User: The target is the MTTase N-terminal domain of tRNA-2-methylthio-N(6)-dimethylallyladenosine synthase from Ehrlichia chaffeensis: QGLYIKSYGCQMNVYDSLIMENIIKPLGFTVVNEPSEANIVILNTCHIREKASEKLYSELGKMRKIQETKDLTIVVAGCVAQAEGEQIFARAPFVDIVVGPQSIHTLPELIIKARR

The starting antibody Fv is: VH: QVQLVQSGAEVKKPGASVKVSCKASGYTFTSSYIHWVRQAPGQGLEWMGTIYTYNGYTNYAQKFQGRVSMTRDTSTSTVYMELSSLRYEDTAVYYCARYGSSGNYILRAGFLIRLEYWGQGTLVTVSS VL: QSVLTQPASVSGSPGQSITISCTGTSSDVGYLDYVSWYQQHPGKAPKLMIYEDKKPSSGVSSRFSGSKSGNTASLTISGLQAEDEADYYCFSPEDRNTYVFGGGTKLTVL

Predicted complex (target, then binder):
């Protein structure tokens, strides 16, 4: 099963993506380079500017299209997840998991629960 | 702070329609789901459906498909539940409810069933 | 009929512990999704007690605890008090966009 992580921007965001990769791989996932090959997509962004947020929602629209044709769990992580919280569901009701940076350690449990 | 205030009690005849309102305050109205739940006298709670206030999308329990319509008015921060072709068994208290915040993470399924805030209820009586 | 099965009634004496079960009807998967629990006194709106299977809602006594194993969720009330006499409901997703309440359990404190 495939894991796709798209990270936006800063050095800290790359570090969090590596952590997420390492804690999710033991669940039986392999990193893939295209969201169309994935069963889990994580969009991880550290920039909280209006233009960066609109890019997130544009990418989420693409993930929704894939989710319509295959089993796909959609995760939003990083600073935007912490900053917007439930507002993400206001614009992207198909997102399965929203997780802030301080809670990424719970992501394996959340993924198991979202996929059952 | 979050508050859901519903319209008053109604008496209707069989075959009529009823429209119950739920006015929200204390949060950003256009970014939430509102659930409608009813309870017939002496009976359990029955989930009727949800409305997503951002775009007005709805999901209804199959039992109510074709008879229920949920709408919202963003200018007044109000959601509505309309039930048509009323029968005696539709006599019930009707509640609106909203989920609570989940802190540092949100799991969609767990988040939407966390009904922390409830309206006071609206009694609808169907009688001849 | 609800897809979540609760006993119609349970009873206990002050100071005792009681458990209310909530069992899903899907045997193919063997798992009940997330569960929230509600207490309802006569004439009142339901009050959220437990969410995400075991997390207490704000202001809820530690006497209320939740658990879930496989296809059955449980609400346990320890140190039973007269004011715990109420109806109790579990609530869970039916599918991605629809939801269901259990049939309800009347708790009587003897």
């Amino acid at each position: 099963q495939g894991l796709y992580i798209k990270s936006y921007g800063c050095q800290m965001n790359v570090y969090d993506s590596l952590i997420m990769e390492n804690i999710i791989k033991p669940l039986g996932f392999t990193v893939v380079n295209e969201p169309s090959e994935a069963n889990i997509v994580i969009l991880n962004t550290c920039h909280i500017r209006e233009k960066a947020s609109e890019k997130l929602y544009s990418e989420l629209g693409k993930m929704r299209k894939i989710q319509e044709t295959k089993d796909l769990t959609i995760v939003v992580a990083g600073c935007v997840a912490q900053a917007e919280g439930e507002q993400i569901f206001a614009r992207a009701p198909f997102v399965d998991i929203v997780v802030g940076p301080q809670s990424i350690h719970t992501l394996p449990e959340l993924i198991i629960k979202a996929r059952r | 702070q979050v508050q859901l205030v519903q319209s008053g009690a109604e008496v209707k005849k069989p075959g009529a329609s009823v429209k119950v309102s739920c006015k929200a305050s204390g949060y950003t109205f256009t970014s939430s789901y509102i659930h409608w739940v009813r309870q017939a006298p002496g009976q359990g709670l029955e989930w009727m459906g949800t409305i997503y206030t951002y775009n007005g999308y709805t999901n209804y329990a199959q039992k109510f498909q074709g008879r229920v319509s949920m709408t919202r008015d963003t200018s007044t921060s109000t959601v509505y539940m309309e039930l048509s072709s009323l029968r005696y068994e539709d006599t019930a208290v009707y509640y609106c409810a909203r989920y609570g915040s989940s802190g540092n993470y949100i799991l969609r399924a767990g988040f939407l069933i966390r009904l922390e805030y409830w309206g006071q209820g609206t009694l609808v009586t169907v009688s001849s | 009929q609800s897809v979540l099965t609760q006993p119609a009634s349970v009873s206990g004496s002050p100071g005792q512990s009681i458990t209310i079960s909530c069992t899903g009807t899907s045997s193919d998967v063997g798992y009940l999704d997330y569960v929230s629990w509600y207490q309802q006194h006569p004439g009142k709106a339901p009050k959220l007690m437990i969410y995400e299977d075991k997390k207490p809602s704000s202001g809820v006594s530690s006497r209320f605890s939740g658990s879930k194993s496989g296809n059955t969720a449980s609400l346990t009330i320890s140190g039973l008090q007269a004011e715990d006499e109420a109806d109790y409901y579990c609530f869970s997703p039916e599918d991605r966009n629809t939801y269901v309440f259990g049939g309800g359990t009347k708790l009587t404190v003897l």

How does it sit?

Advisor: Every structure and binding outcome here is computed, not measured. Numbering runs sequentially along each chain. Heavy CDR-H3 lies along the target's Ile97 to Val99 strand, pairing backbones with Asp96 and Val98. CDR-H2 meets the target's Ala90 to Pro93, while the light chain reaches Asp96, Lys113 and Arg116.

User: Heavy Ile106 touches target Gly85, Glu86 and Val98. Is the Ile106Trp mutant a stronger or weaker binder than this baseline?

Advisor: A weaker one, as predicted. No reliable pose emerges, so the cause is unclear; these surroundings may not accommodate the larger ring.

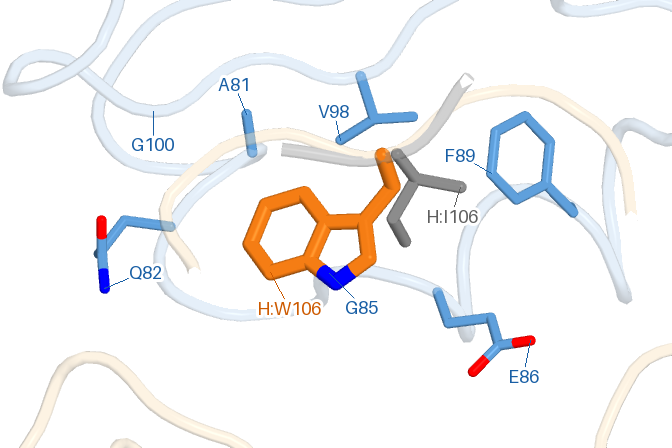
Heavy Ile106Trp near target Gly85, Glu86 and Val98, with the old side chain gray, the new one orange and target residues blue. Each close-up shows one of several predicted models, with close polar atoms joined by dashes; the text follows the consensus of the predictions, so the two can differ.

User: Heavy Ser31 grazes target Gln87 and Ala90. Does Ser31Thr undermine what the baseline does well?

Advisor: Yes, it undermines predicted binding. The complex becomes uncertain, which such slight contacts don't explain.

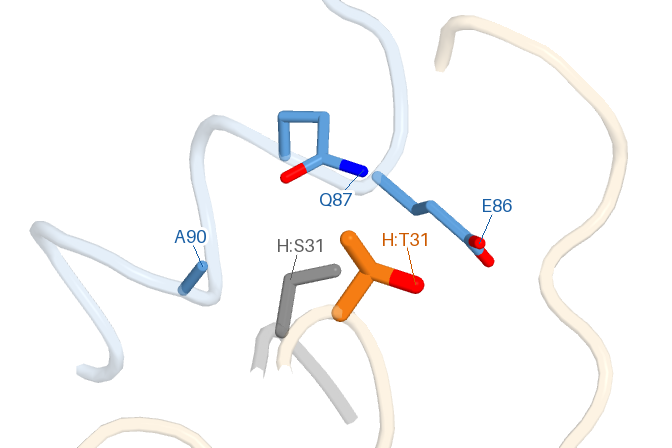
Heavy Ser31Thr, overlaid on the baseline pose, near target Gln87 and Ala90.

User: Light Leu32 has no lasting target contact. What does Leu32Gln do to predicted affinity?

Advisor: It falls, and the mutant has no dependable pose. Leucine may support its own loop, but the contacts offer no answer.

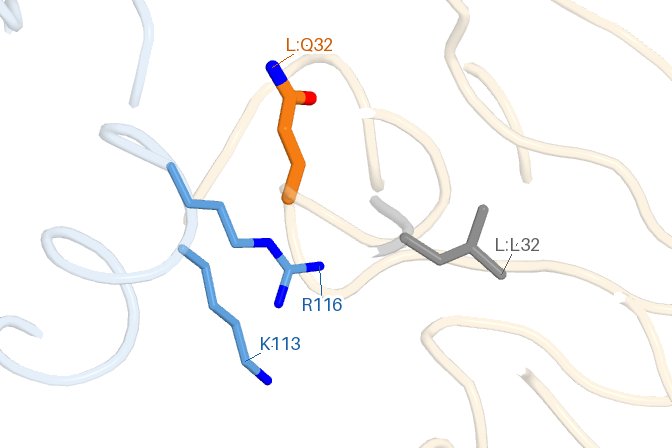
Light Leu32Gln, overlaid on the baseline pose, near target Lys113 and Arg116.

User: Light Asp33 forms a salt bridge with target Arg116. Does Asp33Tyr make a weaker binder?

Advisor: Yes, it is predicted to be weaker. Tyrosine's placement is unresolved, so I can't separate the effect of lost charge from added bulk.

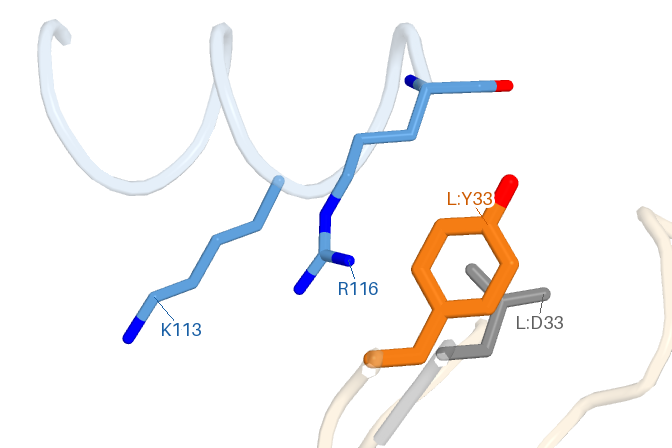
Light Asp33Tyr beside target Lys113 and Arg116.

User: Heavy Arg108 rests against target Phe89 and Asp96 and hydrogen-bonds to the Pro93 and Asp96 backbones. Is Arg108Phe stronger or weaker?

Advisor: Weaker in the prediction, with no trustworthy pose. Phenylalanine's side chain cannot donate a hydrogen bond, which may matter beside these backbone carbonyls.

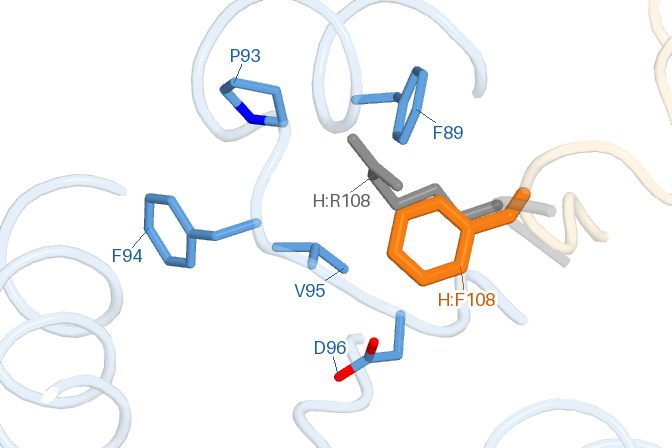
Heavy Arg108Phe near target Phe89, Pro93 and Asp96.

User: Light Tyr34 leans on target Lys113 and hydrogen-bonds to it, while heavy Ile106 lies against Val98. Does heavy Ile106Trp + light Tyr34Phe undermine the baseline?

Advisor: Yes, modelled binding suffers and the pose is uncertain. Phenylalanine lacks the hydroxyl, but the tryptophan is already unfavorable alone, so the light change's effect is unknown.

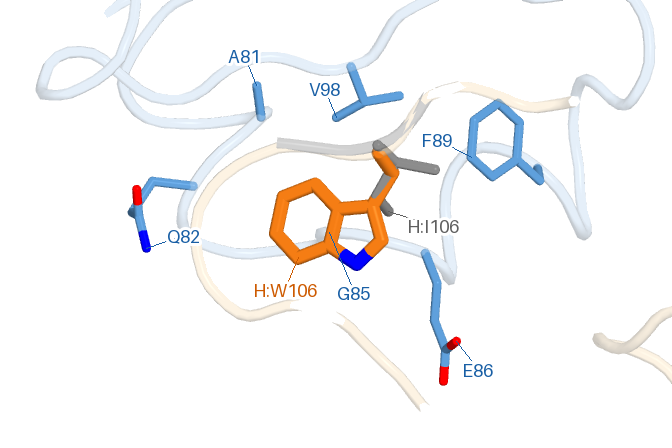
Heavy Ile106Trp in the double mutant, near target Gly85, Glu86 and Val98.

User: Heavy Tyr105 covers target Val99, Ser103 and Leu110. How does predicted affinity respond to Tyr105Pro?

Advisor: It rises, making this the baseline. Proline touches the same residues. Heavy Ser102 gains a backbone hydrogen bond to target Glu86, heavy Asn104 gains one to the Gly100 backbone, and light Asp33 settles against Arg116. Proline probably stiffens the loop in a suitable shape while still covering this largely nonpolar patch.

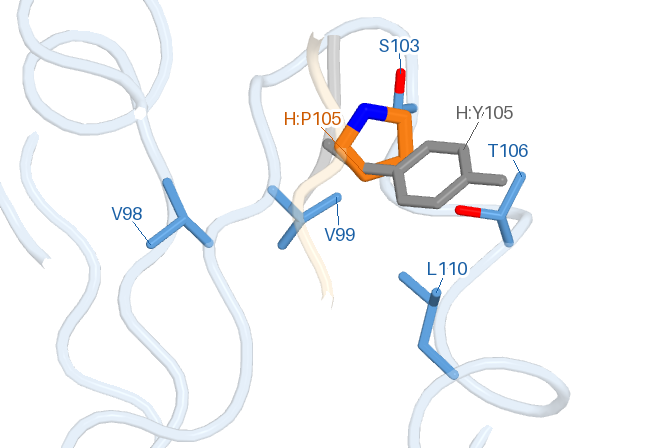
Heavy Tyr105Pro against target Val99, Ser103 and Leu110.

User: Light Asp33 now has both packing and a salt bridge with target Arg116. Does Asp33Lys weaken binding?

Advisor: No, it strengthens predicted binding and joins the baseline. Lysine loses the salt bridge but still lies against Arg116. The bridge seems dispensable here, and a flexible chain may fit better than tyrosine's ring, though the contacts don't explain a gain between like charges.

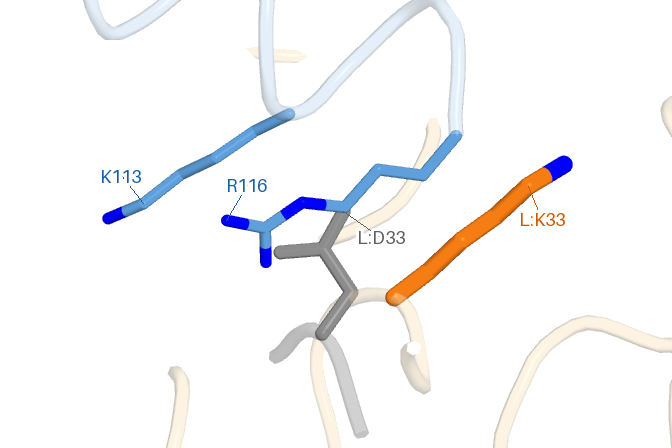
Light Asp33Lys beside target Lys113 and Arg116.

User: Heavy Arg108 keeps its earlier contacts and also touches target Val95. Is Arg108Tyr stronger or weaker?

Advisor: Far weaker by prediction, without a reliable pose. Even with a hydroxyl, a rigid ring apparently cannot reproduce arginine's reach and hydrogen bonding.

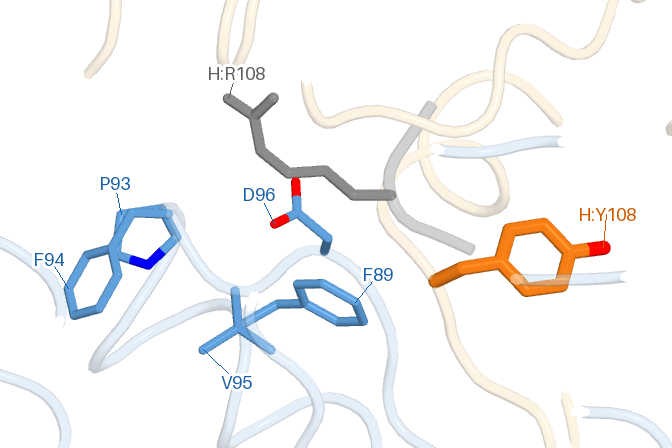
Heavy Arg108Tyr near target Phe89, Pro93, Val95 and Asp96.

User: Heavy Tyr52 hydrogen-bonds to the target's Ala90 and Arg91 backbones and touches Ala90 and Pro93. Does Tyr52Trp undermine that baseline?

Advisor: No, it builds on it in predicted binding, and is carried forward. Tryptophan retains only the Pro93 packing. Heavy Tyr54 gains contact with target Arg91, while heavy Tyr33 leaves Pro93. A broad ring against proline plausibly outweighs the lost hydrogen bonds.

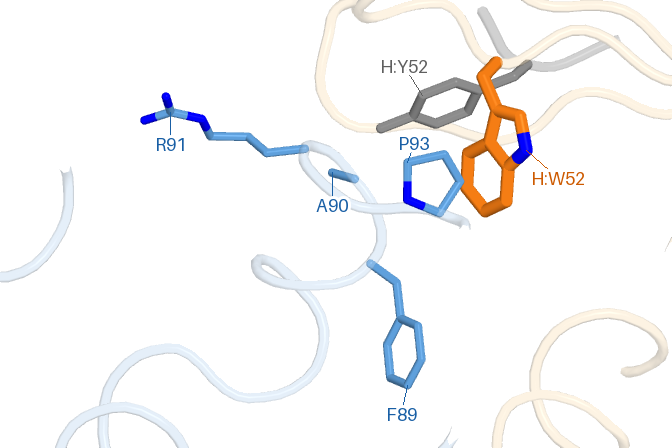
Heavy Tyr52Trp near target Ala90, Arg91 and Pro93.

User: Heavy Ser31 only brushes the target, and heavy Asn104 hydrogen-bonds to its Ala81 and Gly100 backbones. What happens to predicted affinity with Ser31Phe + Asn104Tyr?

Advisor: It falls. Phenylalanine meets target Ala90 and Arg91, and tyrosine packs against Ala81 and Gln82, bonding to their backbones. Losing the Gly100 bond may loosen the loop despite the added contact, but either change could be responsible.

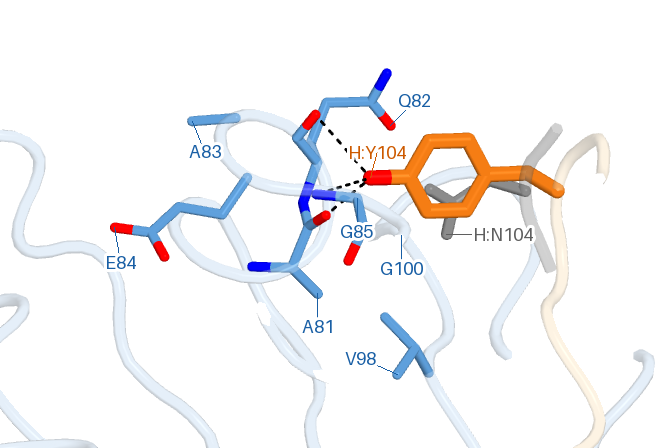
Heavy Asn104Tyr near target Ala81, Gln82 and Gly100.

User: Heavy Arg108 still contacts target Phe89, Pro93, Val95 and Asp96. Does Arg108Lys make a weaker binder?

Advisor: Yes, much weaker in the model. Lysine keeps those contacts except Val95. Heavy Trp52 gains target Ala90, but heavy Asn104 and light Arg96 lose their bonds to the Ala81 and Phe94 backbones, respectively. Charge alone seems insufficient; arginine's flat guanidinium group may organize this region.

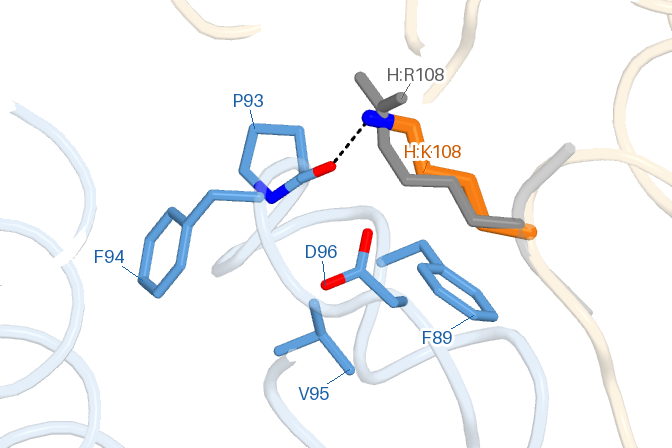
Heavy Arg108Lys near target Phe89, Pro93, Val95 and Asp96.

User: Heavy Tyr57 skims target Arg64, and heavy Pro105 sits on Val99, Ser103 and Leu110. Is Tyr57Gly + Pro105Thr stronger or weaker?

Advisor: Predicted to be weaker. Glycine makes no lasting contact, and threonine trades the packing for a hydrogen bond to target Ser103. Heavy Asn104 shifts, losing its Ala81 bond, touching Gln82 and bonding to Gly100 through its own backbone instead. Lost rigidity and nonpolar cover could explain this, though neither change is isolated.

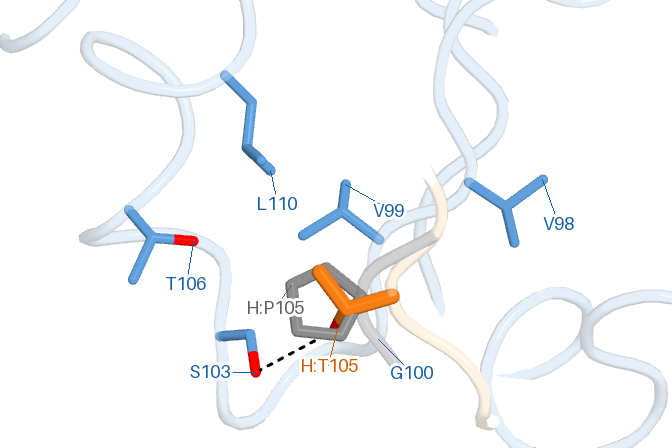
Heavy Pro105Thr near target Val99, Ser103 and Leu110.

User: Heavy Asn55 has no consistent contact, while heavy Ile106 touches target Gly85, Glu86, Phe89 and Val98. Does Asn55Val + Ile106Trp undermine the baseline?

Advisor: No, predicted binding improves, and both changes stay. Valine reaches target Pro93, and tryptophan keeps isoleucine's contacts, including the Val98 backbone bond. Heavy Tyr57 now engages Arg64 and Pro93, and heavy Tyr99 meets Glu86. Heavy Ser102, Asn104 and Arg108 lose their links to Glu86, Ala81 and Val95, respectively. Earlier changes may help accommodate the previously unfavorable tryptophan, or valine may offset its cost.

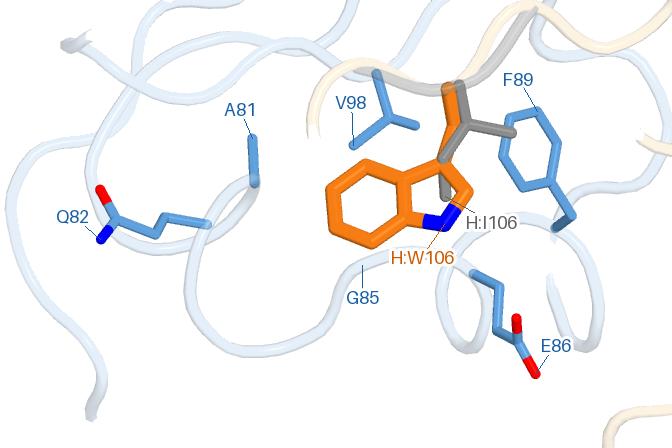
Heavy Ile106Trp near target Gly85, Glu86, Phe89 and Val98.

User: Which design is best overall, and what does this target want?

Advisor: The best combines heavy Tyr52Trp + Asn55Val + Tyr105Pro + Ile106Trp with light Asp33Lys. It is predicted to bind far better than the start, with a confidently modelled interface: VH: QVQLVQSGAEVKKPGASVKVSCKASGYTFTSSYIHWVRQAPGQGLEWMGTIWTYVGYTNYAQKFQGRVSMTRDTSTSTVYMELSSLRYEDTAVYYCARYGSSGNPWLRAGFLIRLEYWGQGTLVTVSS VL: QSVLTQPASVSGSPGQSITISCTGTSSDVGYLKYVSWYQQHPGKAPKLMIYEDKKPSSGVSSRFSGSKSGNTASLTISGLQAEDEADYYCFSPEDRNTYVFGGGTKLTVL

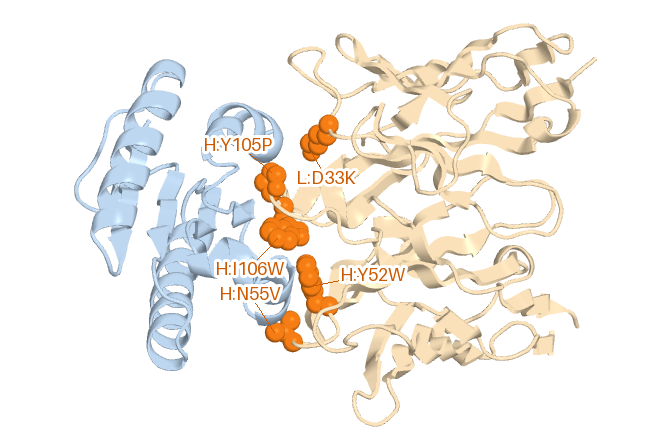
The final complex, with the target pale blue, the binder pale orange and changed side chains as orange spheres.

The predictions favor a CDR-H3 paired with the backbone of target Asp96 and Val98. They most clearly favor arginine at heavy 108, beside target Phe89 and Pro93. Heavy 105 suits proline against target Val99 and Leu110, and heavy 106 suits a hydrophobic side chain, with tryptophan favored only in the final combination. Around target Pro93, they favor tryptophan at heavy 52, accompanied by Val55 and Tyr57.

The preferred design also keeps heavy Asn104 bonded to target Gly100, heavy Tyr99 and Ser101 to Glu86, light Tyr34 to Lys113 and light Arg96 to Asp96, with lysine at light 33 against Arg116. The predictions discourage aromatics or lysine at heavy 108, tyrosine at light 33, threonine at heavy 31 and glutamine at light 32, and caution against assuming that more contacts mean tighter binding.